# Shaping a minibinder for an ABC transporter substrate-binding protein

Our target is an ABC transporter substrate-binding protein from the Bacteroidota/Chlorobiota group, or possibly one domain of it: MLYQNLYTRLLTLTLLTVMFTSPFLVPSAQAQETEADLMAMLEQRDKDIKQRLGGSGELPDAEKEELKAVVNDMIDFAAMGEAALGTHWDGLSEEQQTDFVQVFGDIVRHQSLSDVDIYRASVSYDAVDMDGNQAWVTTTTIYKEVPAKVEYDFLLKGGIWRARDIVLDDVSTVGGYSRSFQSVIRKRGFDALMNSLNKRLARTRS

We start from this 79-residue minibinder: DEDDDEDDEEYLEEFKKLYEVIKKKIKESNGGSNPILFLFFYQILQPFYEIFKDVYPDNKKILKEMEEMLEELLEMMER

Here is the predicted structure of the unmutated complex.
């Protein structure tokens, strides 16, 4: 009891003295607020998703599309696409990069499952590892009593956190796309990949 | 054509790695509907196959092999 009081008083005095004499030692509250902002965003997005789902049952198509838009707004498709091209990205012209990101993003946005029941899964946030404008978030997602580890590679851009990668039980989404894309570029070139992605986009919109 | 065969086999090998991961996860979950496994299938594995089909449409042997693996996984996920 006596030791705790003395220890606490010494720490308080040290902090007070440093704050009055050295403004450069002002704490990194912005980093803590950044983590708090990320967690608040994740909780608000989960609430928004659950509210849009309502009870059980089907949603009208327009409400399904709005729900998919909320879910897709959590993803940085440009950053995901850049990461998926890996070492080939820097070899592209600015026009090629822009075209790829547009086509890739459109495909991935349209891949959302039509069964909205998937979004009723419960999510627990197990860990957050902050690194400046990057954050690694580990979750356990449970659907019909089956758990899966889902991890997110978040980037902060323009005050908004969005996922560059989604990793399910150690298998990366970016990694999966990268294996396919890099193989095609190596063998047949970038134009062959874009031809395939455009065909796939046309099939998705039909 | 001979260079195509080497790259086609490399592509199939990477596809099989993803297939084996999904197959293992289905077995660990005792089958049944799992939205996370469907996400893997529809966001990663099926696009992997569809790009191959668009780029290498004449490689019927590898296409059939990929199609059989996809069908097997769908049947396992629907049990």
């Amino acid at each position: 009891m006596l030791y705790q009081n003395l220890y606490t008083r010494l720490l308080t005095l040290t902090l007070l003295t440093v704050m009055f004499t050295s403004p450069f030692l002002v704490p990194s509250a912005q980093a803590q607020e950044t983590e708090a902002d990320l967690m608040a965003m994740l909780e608000q997005r989960d609430k928004d998703i659950k509210q849009r789902l309502g009870g059980s049952g089907e949603l009208p198509d327009a409400e399904k599309e709005e729900l998919k838009a909320v879910v897709n707004d959590m993803i940085d498709f440009a950053a995901m696409g850049e990461a998926a091209l890996g070492t080939h990205w820097d070899g592209l012209s600015e026009e090629q990069q822009t075209d790829f990101v547009q086509v890739f993003g459109d495909i991935v946005r349209h891949q959302s499952l039509s069964d909205v029941d998937i979004y009723r899964a419960s999510v627990s946030y197990d860990a957050v590892d902050m690194d400046g404008n990057q954050a690694w978030v580990t979750t356990t997602t449970i659907y019909k009593e089956v758990p899966a580890k889902v991890e997110y590679d978040f980037l902060l851009k323009g005050g908004i956190w969005r996922a560059r990668d989604i990793v399910l039980d150690d298998v990366s989404t970016v990694g999966g796309y990268s294996r396919s894309f890099q193989s095609v570029i190596r063998k047949r070139g970038f134009d062959a990949l874009m031809n395939s992605l455009n065909k796939r986009l046309a099939r998705t919109r039909s | 054509d001979e260079d195509d065969d080497e790259d086609d086999e490399e592509y199939l090998e990477e596809f099989k790695k993803l297939y084996e991961v999904i197959k293992k996860k289905i077995k660990e979950s005792n089958g049944g509907s799992n939205p996370i496994l469907f996400l893997f299938f529809y966001q990663i594995l099926q696009p992997f196959y569809e790009i191959f089909k668009d780029v290498y449409p004449d490689n019927k042997k590898i296409l059939k092999e990929m199609e059989e693996m996809l069908e097997e996984l769908l049947e396992m996920m629907e049990r």

Let's look at the site. The target offers hydrophobic side chains such as Tyr143, Leu168 and Val171, a helical surface that includes Gly176, Tyr177 and Phe181, and positive charges such as Arg179, Lys187, Arg188 and Arg200. The binder's second helix does most of the packing, while its first supplies several acidic residues.

The structures here are computed rather than measured, so take every effect on binding as a prediction. Each trial makes one swap in the working design, meaning the best binder so far.

## Trial 1: Tyr56Lys

We begin in a binder loop, where Tyr56 rests against the target's Lys187 and Arg188. Introduced into the working design, Tyr56Lys produces a predicted loss in binding. The packing disappears and the lysine sits near Arg188, so lost contact and charge repulsion probably both contribute. We keep the tyrosine.

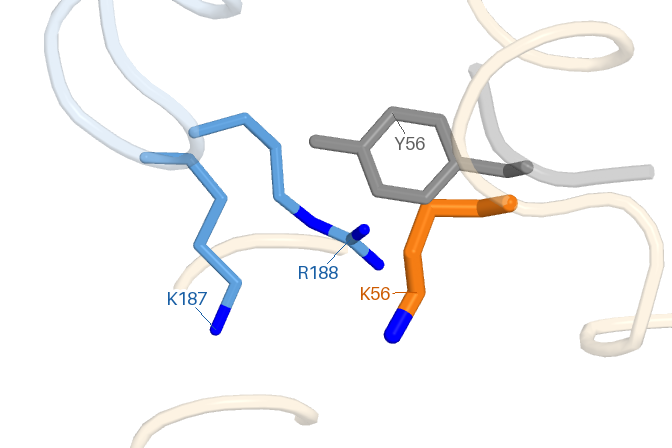
Tyr56Lys beside target Lys187 and Arg188, with the old side chain gray, the new one orange and target residues blue. Dashes in these pictures mark polar contacts in a single prediction; some don't hold up in repeat predictions, and the text doesn't count them.

## Trial 2: Ile44Pro

Ile44, in the binder's second helix, lies against the target's Thr173 and Gly176. The Ile44Pro variant's modelled engagement with the target likely fades. The binder shifts, proline meets target Val171 instead, and a backbone hydrogen bond between binder Gln43 and target Tyr177 is lost. Proline may be distorting the helix, and we set it aside.

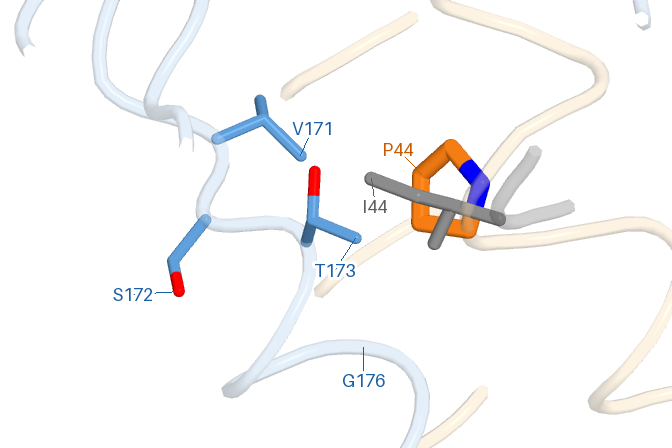
Ile44Pro with target Val171, Ser172, Thr173 and Gly176.

## Trial 3: Leu18Asp

On the binder's first helix, Leu18 only grazes the target's Val171 and Gly176. The predicted effect of Leu18Asp on binding, judged against the working design, is neutral. Aspartate forms a salt bridge with target Arg179, but the binder moves, losing its Glu14 bridge to that arginine and hydrogen bonds elsewhere. These changes seem to cancel, and leucine stays.

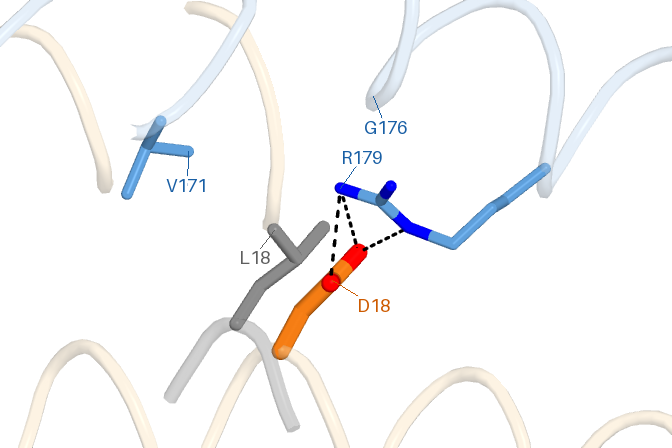
Leu18Asp with target Val171, Gly176 and Arg179.

## Trial 4: Asn34His

Asn34, in the loop just before the binder's second helix, scarcely reaches the target's Val146. Computed affinity following Asn34His turns out higher. Histidine settles against target Tyr143, Val146 and Ala148. Its ring plausibly covers these strand residues better than the small amide can, outweighing some contacts lost elsewhere. We carry His34 forward.

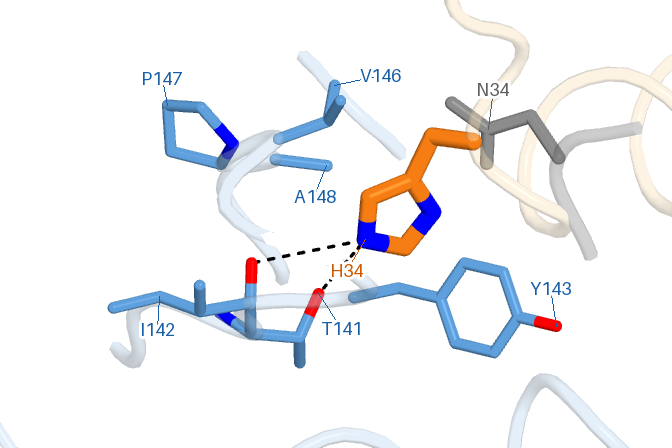
Asn34His among target residues including Tyr143, Val146 and Ala148.

## Trial 5: Pro47Leu

Pro47 sits within the binder's second helix, touching the target's Arg200. When Pro47Leu is introduced into the working design, predicted binding improves greatly. Leucine keeps that contact and also reaches the rings of target Tyr177 and Phe181. The likely reason is better hydrophobic burial, perhaps helped by restoring a backbone hydrogen bond donor to the helix. Leu47 joins His34 in the working design.

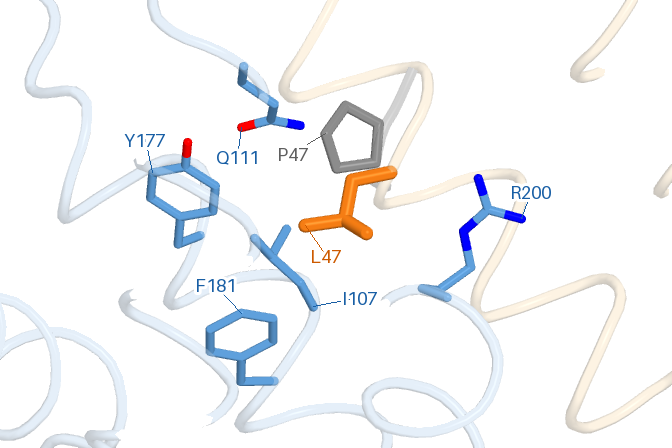
Pro47Leu among target residues including Tyr177, Phe181 and Arg200.

## Trial 6: Leu37Phe

Near the start of the same helix, Leu37 leans on the target's Leu168. Introduced into the working design, Leu37Phe produces a loss in modelled binding. The ring touches both Leu168 and target Val171, but binder Lys25 loses Val171 and binder Pro35 loses target Lys144. The extra bulk may unsettle its neighbours, so we keep leucine.

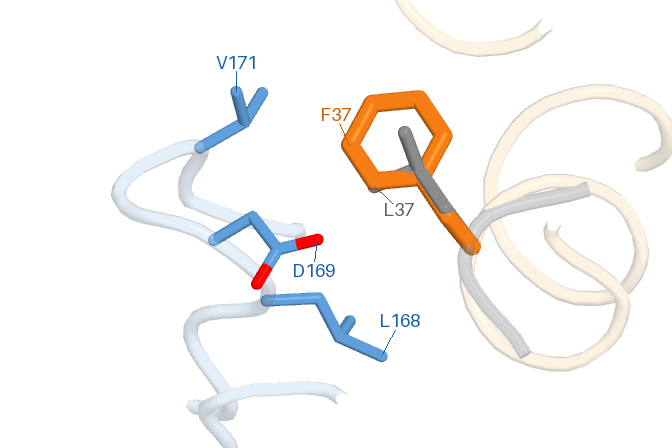
Leu37Phe with target Leu168, Asp169 and Val171.

## Trial 7: Leu37Ile

Now the same leucine, still against the target's Leu168, becomes its isomer. The Leu37Ile variant's predicted engagement likely remains steady. Isoleucine preserves the contact, which suggests that a medium aliphatic side chain suits this spot with either branching. The working design retains Leu37.

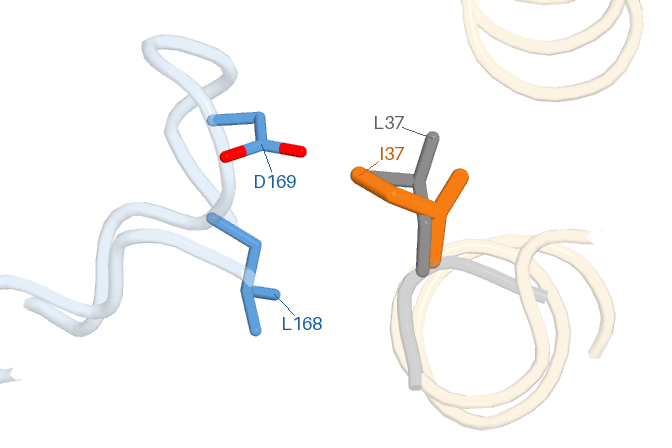
Leu37Ile with target Leu168 and Asp169.

## Trial 8: Pro35Met

Pro35 opens the binder's second helix, nestled against the target's Tyr143, Lys144 and Val146. The computed effect of Pro35Met on binding is a reduction. Methionine finds no lasting contact, and binder His34 loses its hydrogen bond to target Asp169. Proline is well suited to a helix's first turn, and its rigid ring probably holds this corner in place. It stays.

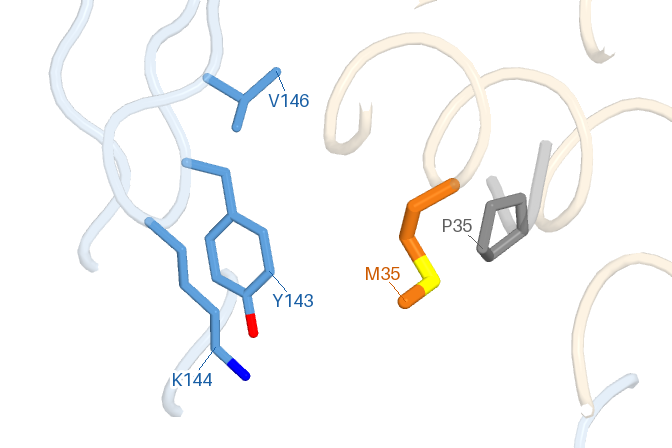
Pro35Met with target Tyr143, Lys144 and Val146.

## Trial 9: Glu10Arg

Here we reverse a charge on the binder's first helix, where Glu10 forms a salt bridge with the target's Lys187. Predicted affinity following Glu10Arg turns out essentially unchanged. The bridge goes, and the arginine lies near the like charge of target Arg186. Perhaps water screens these charges enough to make them matter little. We keep Glu10.

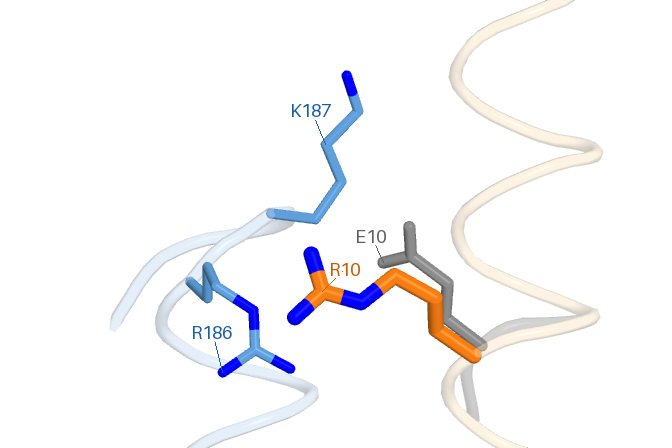
Glu10Arg with target Arg186 and Lys187.

## Trial 10: Tyr56Trp

We return to the binder's loop residue Tyr56, which now rests on the target's Arg188. When Tyr56Trp is introduced, modelled binding holds steady. Tryptophan lies against the same arginine. Taken with the lysine trial, this suggests that an aromatic face is useful here but a larger one adds nothing. Tyrosine remains.

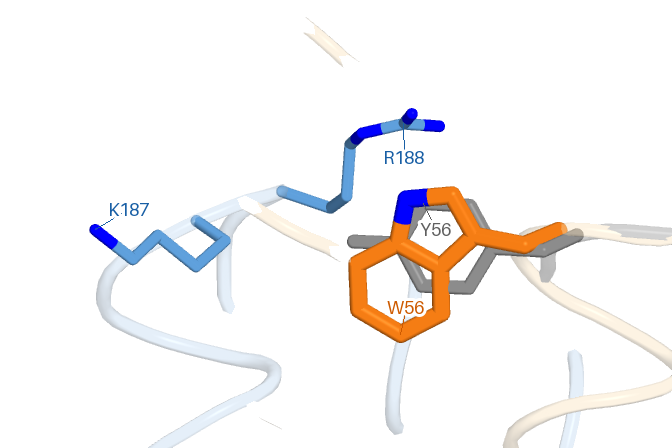
Tyr56Trp with target Lys187 and Arg188.

## Trial 11: Ile44Ser

In the working design's second helix, Ile44 now covers the target's Thr173, Gly176 and Tyr177. Introducing Ile44Ser produces a large loss in predicted binding. Serine makes a hydrogen bond to Tyr177, but the packing at this position vanishes and the binder shifts. A small polar group apparently cannot replace the hydrophobic cover, so we keep isoleucine.

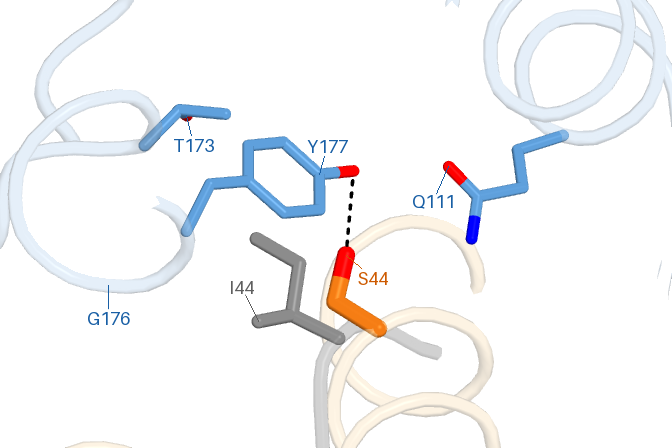
Ile44Ser with target Gln111, Thr173, Gly176 and Tyr177.

## Trial 12: Ile44Met

What about methionine in place of that isoleucine, over the target's Thr173, Gly176 and Tyr177? The Ile44Met variant's computed engagement likely weakens. Methionine touches the same residues, so those contacts alone don't explain it. Farther off, binder His34 loses its hydrogen bond to target Asp169, among other rearrangements. A compact, branched side chain may simply fit better than a flexible one. Ile44 stays.

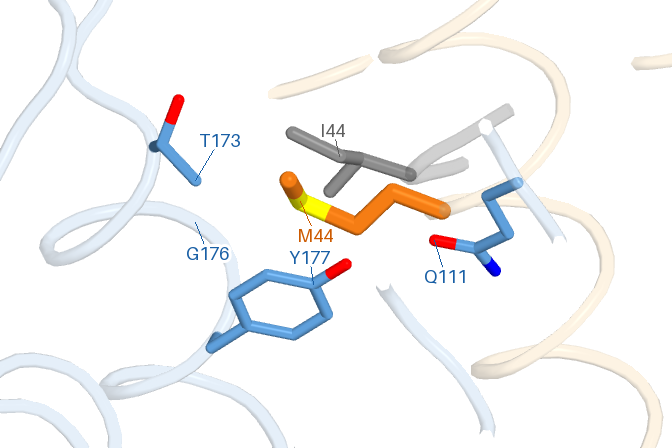
Ile44Met with target Gln111, Thr173, Gly176 and Tyr177.

## Trial 13: Phe48Thr

One turn along the binder's helix, Phe48 lies across the target's Arg179 and Ser180. The predicted effect of Phe48Thr, judged against the working design, is a sharp reduction in binding. Threonine reaches only Ser180, and binder Ile51 parts from target Leu197. The broad ring probably fills space that threonine leaves empty, and we retain it.

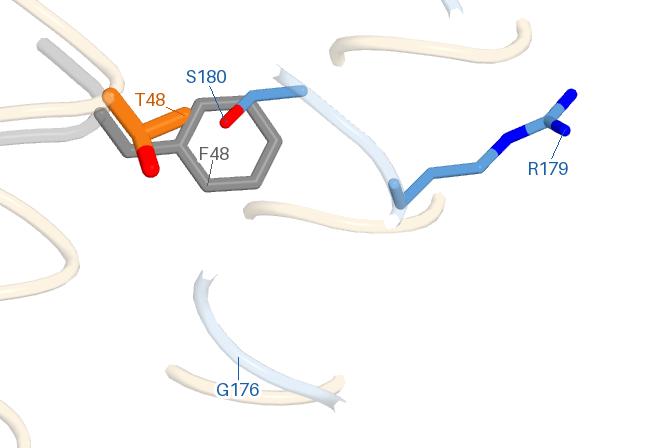
Phe48Thr with target Gly176, Arg179 and Ser180.

## Trial 14: Glu50Lys

Glu50, also on the binder's second helix, rests on the target's Arg200 and forms salt bridges with it and Arg203. Modelled affinity following Glu50Lys turns out about the same. Lysine keeps the packing but loses the bridges, while binder Asp54 picks up one to Arg200, which may compensate. We stay with Glu50.

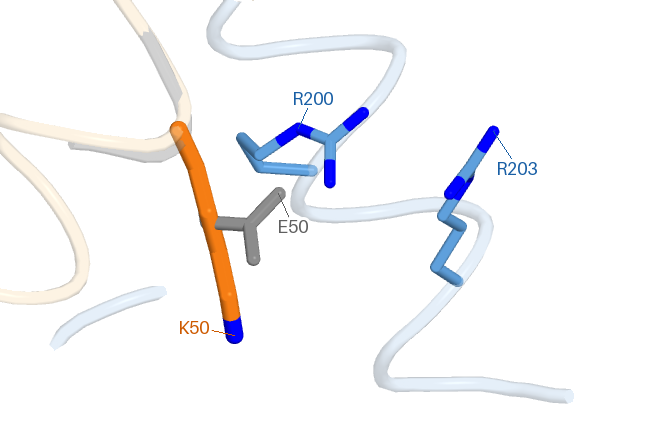
Glu50Lys with target Arg200 and Arg203.

## Trial 15: Glu14Gln

Back on the binder's first helix, Glu14 makes a salt bridge with the target's Arg179. When Glu14Gln is introduced, binding is expected to hold steady. Glutamine hydrogen-bonds to the same arginine, so a neutral polar partner seems sufficient. The swap is not carried forward.

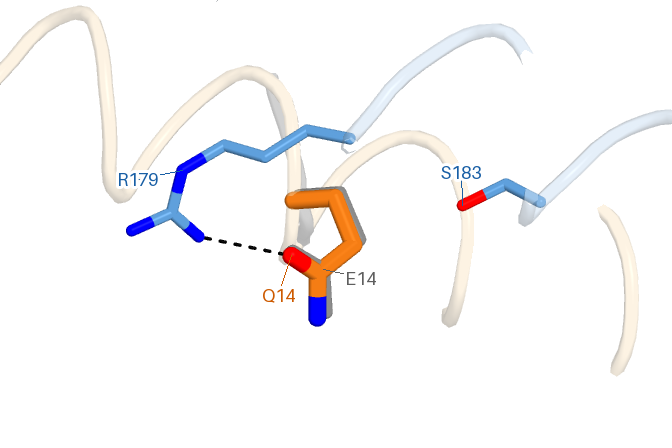
Glu14Gln with target Arg179 and Ser183.

## Trial 16: Lys17Ala

Lys17, on that same helix, just brushes the target's Arg179. Introduced into the working design, Lys17Ala produces no net change in predicted binding. Alanine makes similarly faint contact, although binder Leu18 now settles against Arg179. Position 17 probably contributes little, and lysine stays.

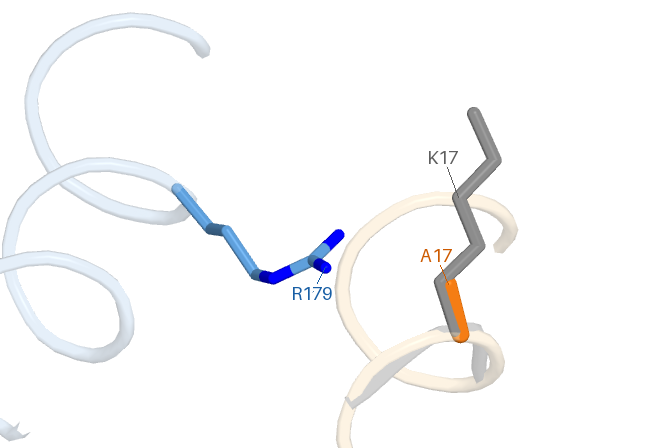
Lys17Ala with target Arg179.

## What this target wants from a binder

The best design overall carries Asn34His and Pro47Leu, and is predicted to bind far better than the starting design.

Here is its sequence: DEDDDEDDEEYLEEFKKLYEVIKKKIKESNGGSHPILFLFFYQILQLFYEIFKDVYPDNKKILKEMEEMLEELLEMMER

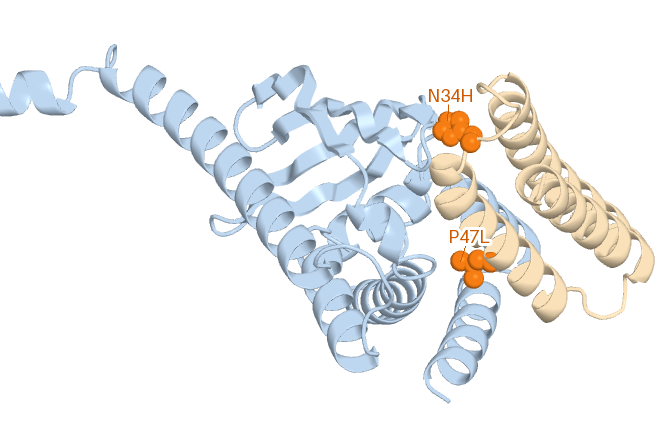
The final complex, with the target pale blue, the binder pale orange, and the changed side chains His34 and Leu47 as orange spheres.

So what do we take away? The predictions favor a closely fitted hydrophobic face on the binder's second helix. That means isoleucine at 44 over the target's Thr173, Gly176 and Tyr177, leucine at 47 reaching its Tyr177 and Phe181, and phenylalanine at 48 across its Arg179 and Ser180.

Around that core, they favor the binder's His34 and rigid Pro35 against the target's strand region, a medium aliphatic residue at 37 against target Leu168, and an aromatic ring at 56 against target Arg188. Charge at binder positions 10, 14, 17 and 50 appears negotiable, at least one swap at a time.

As for what to avoid in the binder, the predictions argue most strongly against small polar residues at 44 and 48. They also disfavor proline within the helix at 44 or 47, methionine at 35 or 44, a bulky ring at 37, and lysine at 56.